Biochemist: The target is a head-tail adaptor protein, or possibly one domain of it: MSRVGRLLNTSVPVWRAVTVDDGGGGQETTWVQIGTPRARRSQPTARERQAADQAESRLDETWYFHPGTDVRRGDELRPPGRVVEVFATFDPSEPGTYLRADCTVRQPTVES

The starting minibinder has 63 residues: PLSFEERKERWIREILIRYLGFTRQEVSDGIEDVRERYPLANMTPEQVFAKMMKVSYEREKAQ

Predicted starting complex, target first:
Amino acid sequence: MSRVGRLLNTSVPVWRAVTVDDGGGGQETTWVQIGTPRARRSQPTARERQAADQAESRLDETWYFHPGTDVRRGDELRPPGRVVEVFATFDPSEPGTYLRADCTVRQPTVES
Amino acid sequence: PLSFEERKERWIREILIRYLGFTRQEVSDGIEDVRERYPLANMTPEQVFAKMMKVSYEREKAQ
Repeated sequence: MSRVGRLLNTSVPVWRAVTVDDGGGGQETTWVQIGTPRARRSQPTARERQAADQAESRLDETWYFHPGTDVRRGDELRPPGRVVEVFATFDPSEPGTYLRADCTVRQPTVES
Repeated sequence: PLSFEERKERWIREILIRYLGFTRQEVSDGIEDVRERYPLANMTPEQVFAKMMKVSYEREKAQ
């Protein structure tokens, strides 16, 4: 009997910047991996892109996760070959469904 | 002639495939699971998507 299977069809590393003291009176930002949750990448609607543009954000991808997944604004998703920055998260009005992350794809750098 | 319910289902399928990138099989399986549990005629595409995700999530938890 056919039944819907897993709809989160990939896993994506989630990284978060944390600030730590360097022991000399300064602070250093380091990235730690929060996890590799199950996920699904999707394409934002034209309305969603336009709303993000009005808020001075470039919405390139939407990512969906299980409800309660620890993904926050400022996190990086690091799928193969690119870095994707989360600039907003949304829970739907119905609980127990999903977590949506609105993301900007960063341009890769060849230095530092 | 297409009924209101049939036109609504076609619209829901189009949104799920075009914007959310589901395969035709995922949509067919998902809509069948949602229809068995919830009144599809009263749902928007966003609500159908949310229910599909909920069913999928609950099945993963039950494993």

Where does it sit?

Structural biologist: Across target strands bearing Arg38, Arg40, Tyr64 and His66, and loops bearing Leu7, Thr45, Glu94 and Tyr98. Every structure and outcome here is computed, with no experimental confirmation.

Biochemist: Is the binder's affinity expected to increase with tyrosine in place of Leu20, methionine in place of Asp29, valine in place of Ala50 and glutamine in place of Ser56?

Structural biologist: Loop residue Leu20 grazes the target, Asp29 meets target Arg3 and Val4, Ala50 meets target Thr97, and Ser56 hydrogen-bonds to the target backbone at Gly5 and Leu7. No, a decrease is expected. The longer glutamine loses those bonds, which may contribute.

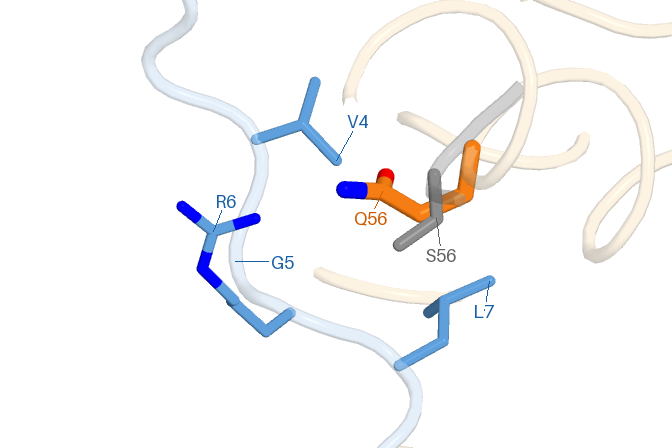
Glutamine (orange) in place of Ser56 (gray), with target Gly5 and Leu7 (blue). The close-ups each come from a single predicted structure, whose polar contacts are dashed; only those that persist from model to model count as bonds in the text.

Biochemist: Suppose someone swaps in glutamate in place of Ile17 and proline in place of Leu20. Is that an upgrade?

Structural biologist: Ile17, in helix 1, has no steady contact; Leu20 skims target Arg40, Ser42 and Tyr64. Yes, a large predicted upgrade, and this becomes the running best. Pro20 rests against target Gln43 and Thr45, while binder Phe22 and Met53 reach target Tyr64. Proline may stiffen the loop into a fitting shape, though neither mutation is isolated.

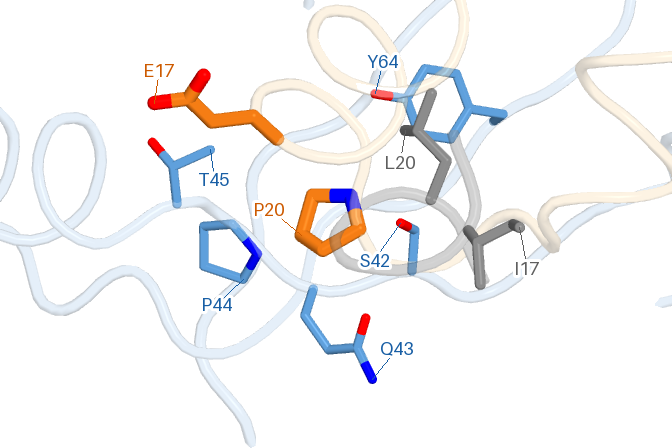
Proline in place of Leu20 and glutamate in place of Ile17, with target Gln43 and Thr45.

Biochemist: How do tyrosine in place of Phe49, glutamate in place of Lys51, arginine in place of Lys54 and proline in place of Tyr57 alter the interaction?

Structural biologist: All lie in helix 3. Phe49 contacts target Tyr64 and Tyr98, both lysines pair with target Glu94, and Tyr57 covers target His66 and Pro67. The predicted interaction is greatly diminished, with no reliable placement of the binder. Proline may break the helix, and glutamate may repel target Glu94.

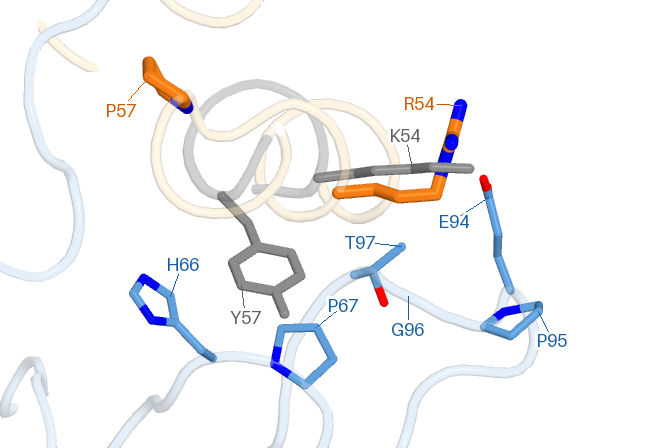
Proline in place of Tyr57 and arginine in place of Lys54, overlaid on the earlier pose, with target His66 and Glu94.

Biochemist: Is a mutant with isoleucine in place of Phe22 and proline in place of Glu32 predicted to bind more strongly?

Structural biologist: Loop residue Phe22 nestles against target Leu7, Arg40 and Tyr64; Glu32 hardly reaches the target. No, it is predicted to bind more weakly. Isoleucine loses the ring's packing, and proline may distort helix 2.

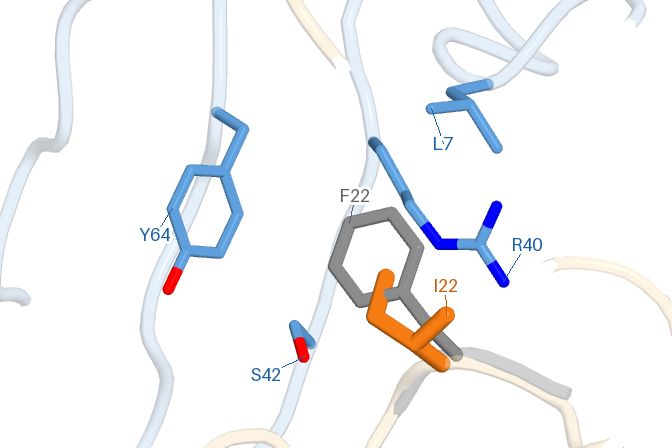
Isoleucine in place of Phe22, with target Leu7, Arg40 and Tyr64.

Biochemist: Should alanine in place of Glu17 and phenylalanine in place of Tyr19 increase predicted affinity?

Structural biologist: Glu17 only brushes target Thr45, and Tyr19 target Tyr64 and Tyr98. No, essentially no change is expected. The contacts stay faint, suggesting that neither the carboxylate nor the hydroxyl matters much.

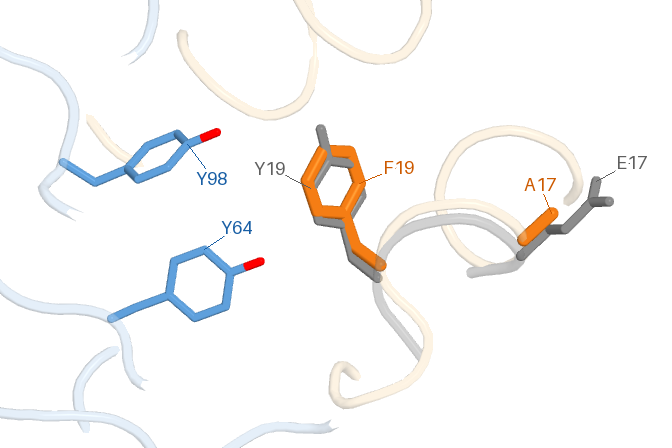
Phenylalanine in place of Tyr19 and alanine in place of Glu17, with target Tyr64 and Tyr98.

Biochemist: Would histidine in place of Arg18, tyrosine in place of Ala50, asparagine in place of Lys51 and leucine in place of Lys54 be an upgrade?

Structural biologist: Arg18 grazes target Thr45, Ala50 abuts target Thr97, and the lysines bridge to target Glu94. No, a large predicted downgrade. Tyr50 adds contacts, including target Pro92 and Tyr98, but its bulk or the loss of both salt bridges may outweigh them.

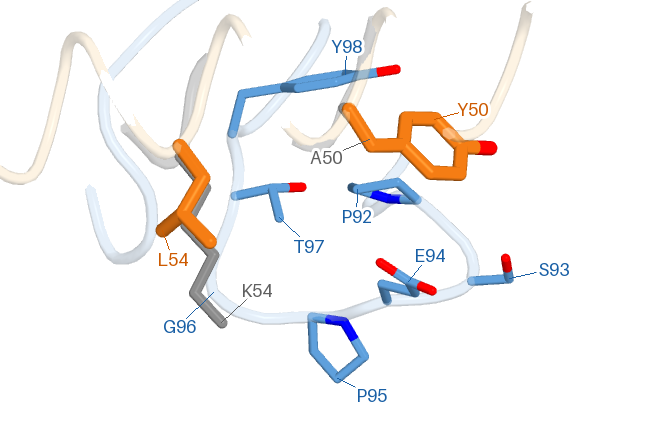
Tyrosine in place of Ala50 and leucine in place of Lys54, with target Pro92 through Tyr98.

Biochemist: How does the interaction change with lysine in place of Tyr19, glutamate in place of Asp33, leucine in place of Arg59 and aspartate in place of Glu60?

Structural biologist: Tyr19 is peripheral, Asp33 and Arg59 lie by target Arg3, and Glu60 bonds to target Arg38 and His66. The modelled interaction is about unaltered. Asp60 keeps both bonds; a new hydrogen bond from Lys19 to target Tyr64 may offset backbone bonds lost elsewhere.

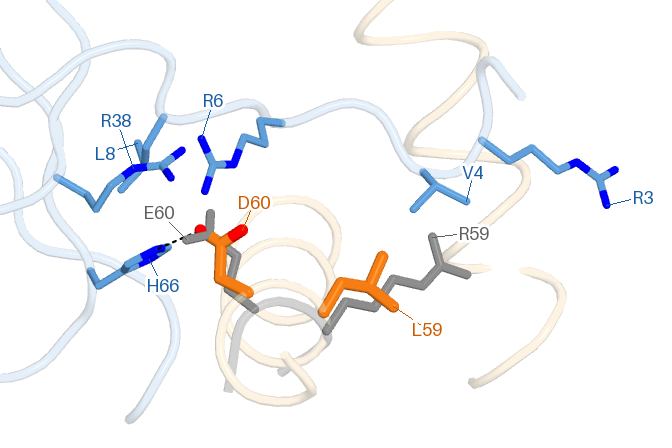
Aspartate in place of Glu60 and leucine in place of Arg59, with target Val4, Arg38 and His66.

Biochemist: Is stronger binding predicted with glutamate in place of Gln25, tyrosine in place of Lys51, aspartate in place of Ser56 and lysine in place of Arg59?

Structural biologist: Gln25 lacks a steady partner, Lys51 pairs with target Glu94, Ser56 bonds to target Leu7's backbone, and Arg59 faces the like-charged target Arg3. Yes, stronger binding is predicted, making this the running best. Asp56 keeps the backbone bond and adds a salt bridge to target Arg6. That plausibly helps, although the other mutations may contribute. Tyr51 leans on target Glu94, whose bridges to both lysines disappear.

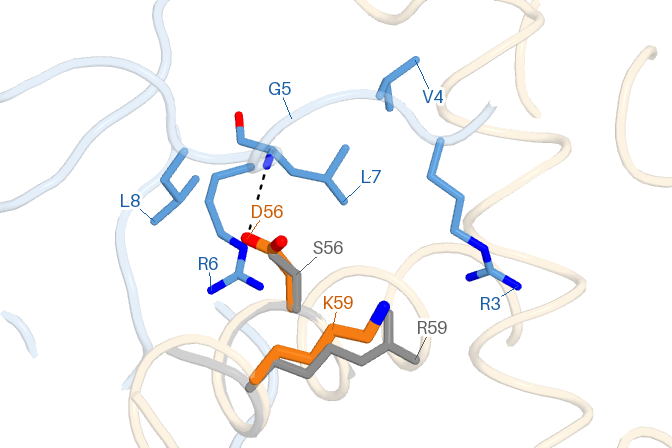
Aspartate in place of Ser56 and lysine in place of Arg59, with target Arg3, Arg6 and Leu7.

Biochemist: Is affinity expected to rise with isoleucine in place of Asp29, lysine in place of Gln47, methionine in place of Phe49 and tyrosine in place of Glu60?

Structural biologist: Their target partners are, respectively, Arg3; Glu94; Tyr64 and Tyr98; and Arg38 and His66. No, a decrease is expected. The first three largely let go, and Tyr60 packs without glutamate's polar bonds. Any of these losses could be responsible.

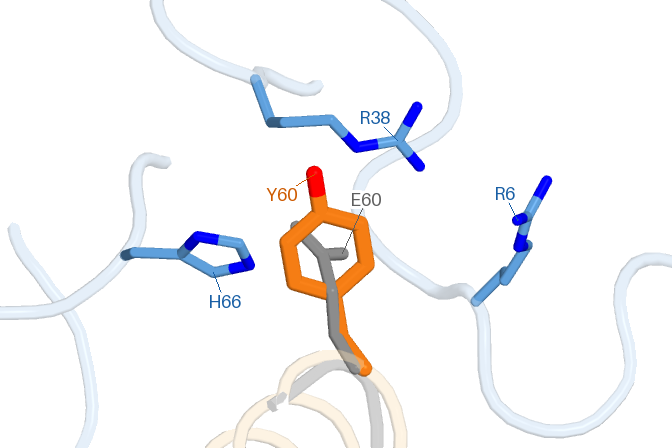
Tyrosine in place of Glu60, with target Arg38 and His66.

Biochemist: Suppose we take leucine in place of Phe49 and alanine in place of Asp56. An upgrade?

Structural biologist: Phe49 touches target Tyr64 and Tyr98; Asp56 holds target Arg6 and Leu7. No, a steep predicted downgrade. Leu49 loses target Tyr64, and Ala56 makes neither the salt bridge nor the hydrogen bond, so two anchors probably suffer together.

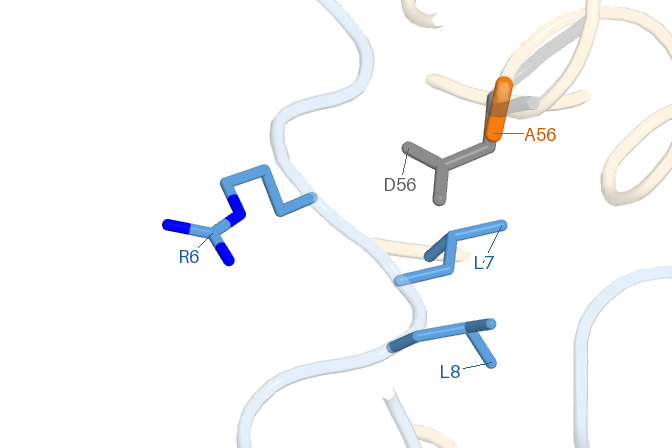
Alanine in place of Asp56, with target Arg6 and Leu7.

Biochemist: What do leucine in place of Tyr19 and isoleucine in place of Phe22 do to the interaction?

Structural biologist: Tyr19 skims the target's tyrosines, while Phe22 lies against target Leu7, Arg40 and Tyr64. The computed interaction is sharply diminished. Leu19 gains target Arg40 and Tyr64, but Ile22 scarcely makes contact and binder Gly21 loses its backbone bond. Again, a branched side chain seems a poor substitute for the ring.

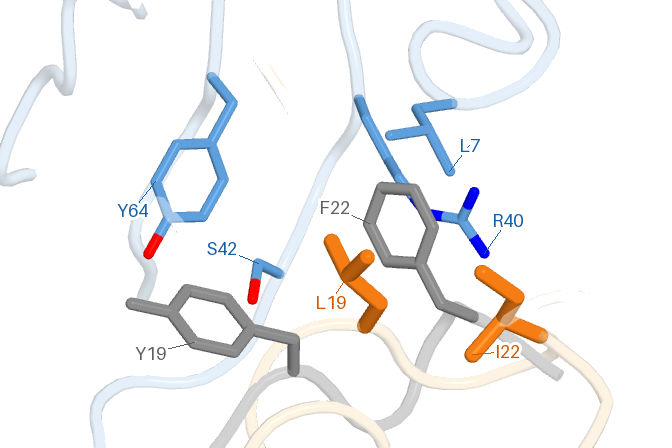
Isoleucine in place of Phe22 and leucine in place of Tyr19, the old binder overlaid on the new pose, with target Arg40 and Tyr64.

Biochemist: Is the mutant with histidine in place of Lys54 and glutamine in place of Tyr57 predicted to bind more strongly?

Structural biologist: Lys54 lies along target Gly96 and Thr97, and Tyr57 over target His66 and Pro67. No, weaker binding is predicted. Those partners remain, although binder Glu60 loses packing against target His66, so the contacts explain little.

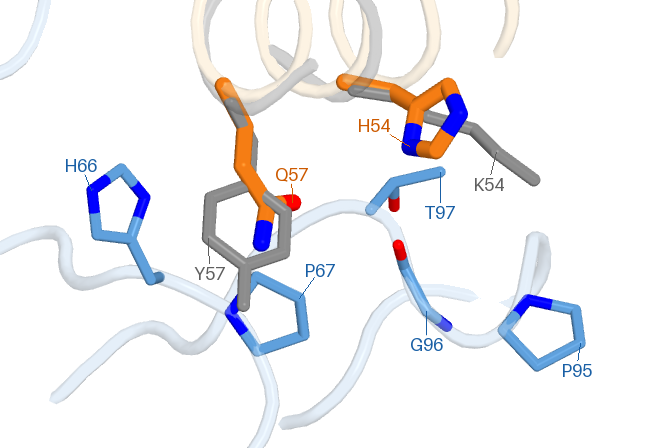
Glutamine in place of Tyr57 and histidine in place of Lys54, with target His66, Pro67 and Gly96.

Biochemist: Are glutamine in place of Arg18 and threonine in place of Leu40 expected to increase affinity?

Structural biologist: Arg18 brushes target Thr45 and Glu48; loop residue Leu40 has no stable contact. No, little change is expected. Neither replacement gains a partner, so both positions appear peripheral.

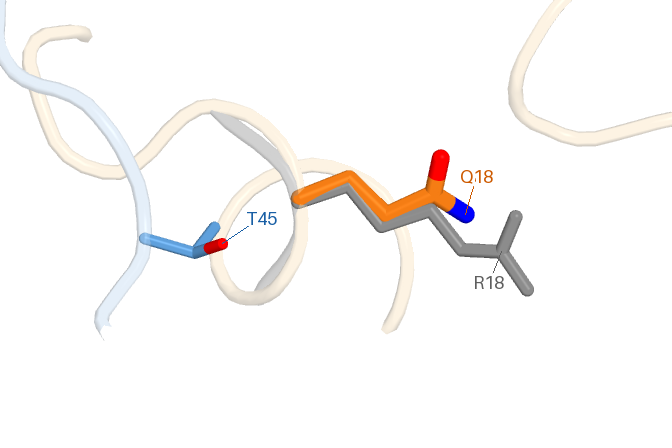
Glutamine in place of Arg18, with target Thr45.

Biochemist: Would glutamine in place of Glu17 and glutamate in place of Gly21 be an upgrade?

Structural biologist: Glu17 grazes target Thr45, and Gly21's backbone bonds to target Arg40. No, a major predicted downgrade. Glu21 keeps that bond and touches target Ser42, but binder Pro20 loses target Gln43 and binder Phe22 loses target Tyr64. The loop may need glycine's backbone freedom.

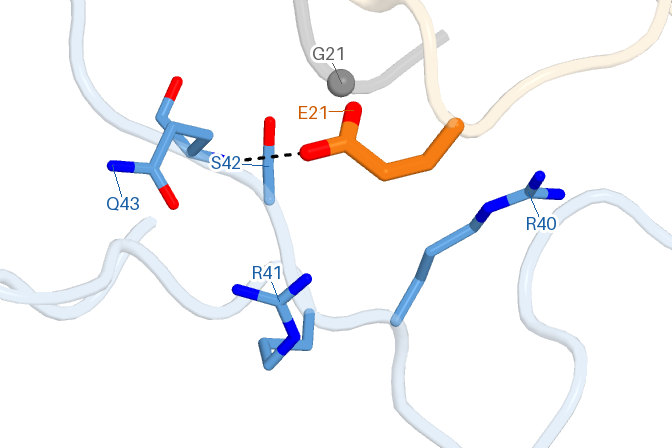
Glutamate in place of Gly21, with target Arg40 and Ser42.

Biochemist: How do histidine in place of Phe49 and arginine in place of Tyr51 alter the interaction?

Structural biologist: Phe49 meets target Tyr64 and Tyr98, and Tyr51 target Glu94. They leave the predicted interaction much the same. Histidine's similarly sized ring keeps both tyrosines, which probably suffices. Arg51 forms a salt bridge with target Glu94 without evident benefit.

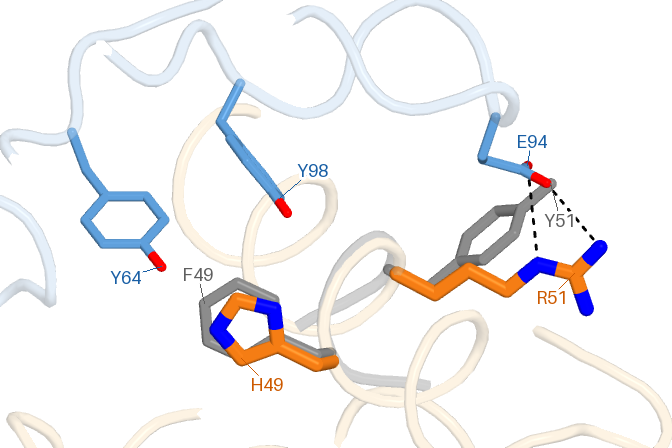
Histidine in place of Phe49 and arginine in place of Tyr51, with target Tyr64, Glu94 and Tyr98.

Biochemist: Is tighter binding predicted with leucine in place of Arg18, valine in place of Ala50, methionine in place of Tyr57 and tyrosine in place of Glu60?

Structural biologist: Arg18 is marginal; Ala50 fits against target Glu94, Thr97 and Tyr98; Tyr57 and Glu60 share target His66. No, binding is predicted to weaken. Val50 and Met57 broaden their contacts, but Tyr60 leaves target Arg38 and His66 for Arg6, and the lost polar bonds may cost more.

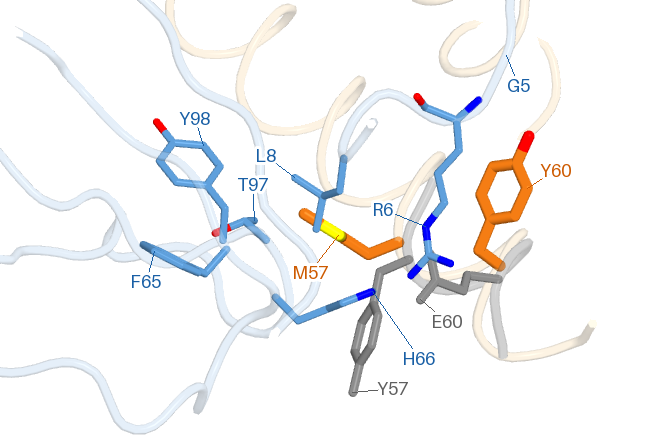
Methionine in place of Tyr57 and tyrosine in place of Glu60, with target Arg6, Leu8 and His66.

Biochemist: Is higher affinity expected from lysine in place of Arg18, threonine in place of Asp29, tryptophan in place of Phe49 and leucine in place of Glu60?

Structural biologist: Arg18 skims the target, Asp29 meets its Arg3, Phe49 its tyrosines, and Glu60 its Arg38 and His66. No, a large decrease is expected. Leu60 trades those bonds for contact with target Val4, and Thr29 disengages. Trp49 keeps both tyrosines, but binder Pro20 and Phe22 lose contacts, perhaps through crowding.

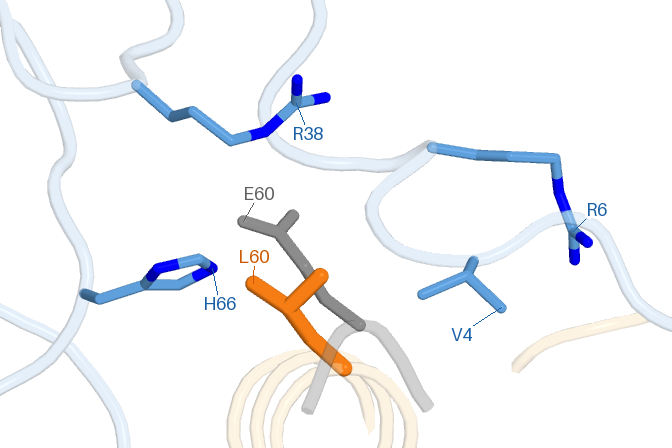
Leucine in place of Glu60, with target Val4, Arg38 and His66.

Biochemist: Which design comes out best overall?

Structural biologist: The one carrying Glu17, Pro20, Glu25, Tyr51, Asp56 and Lys59, predicted to be far better than the start, with a confidently modelled interface: PLSFEERKERWIREILERYPGFTREEVSDGIEDVRERYPLANMTPEQVFAYMMKVDYEKEKAQ

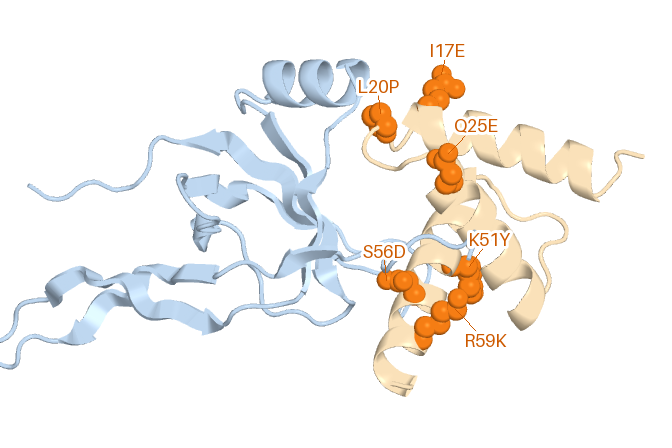
The final complex, with the target pale blue, the binder pale orange and the mutated side chains as orange spheres.

Biochemist: So what does this target want from a binder?

Structural biologist: The mutations come in groups, so individual roles are inferred. The predictions favor a binder loop of rigid Pro20, flexible Gly21 and aromatic Phe22, fitted against target Arg40, Gln43, Thr45 and Tyr64. Along binder helix 3, they favor a modest ring at 49, a small residue at 50 and tyrosine at 57, with acids at 56 and 60 facing target Arg6 and Arg38. Binder Glu26, Met52 and Met53 also contact target Leu7, but remain untested.

They disfavor proline within helices, a side chain as large as glutamate at 21, isoleucine at 22, aliphatic residues at 49, extra bulk at 50, and trading either acid for an uncharged side chain.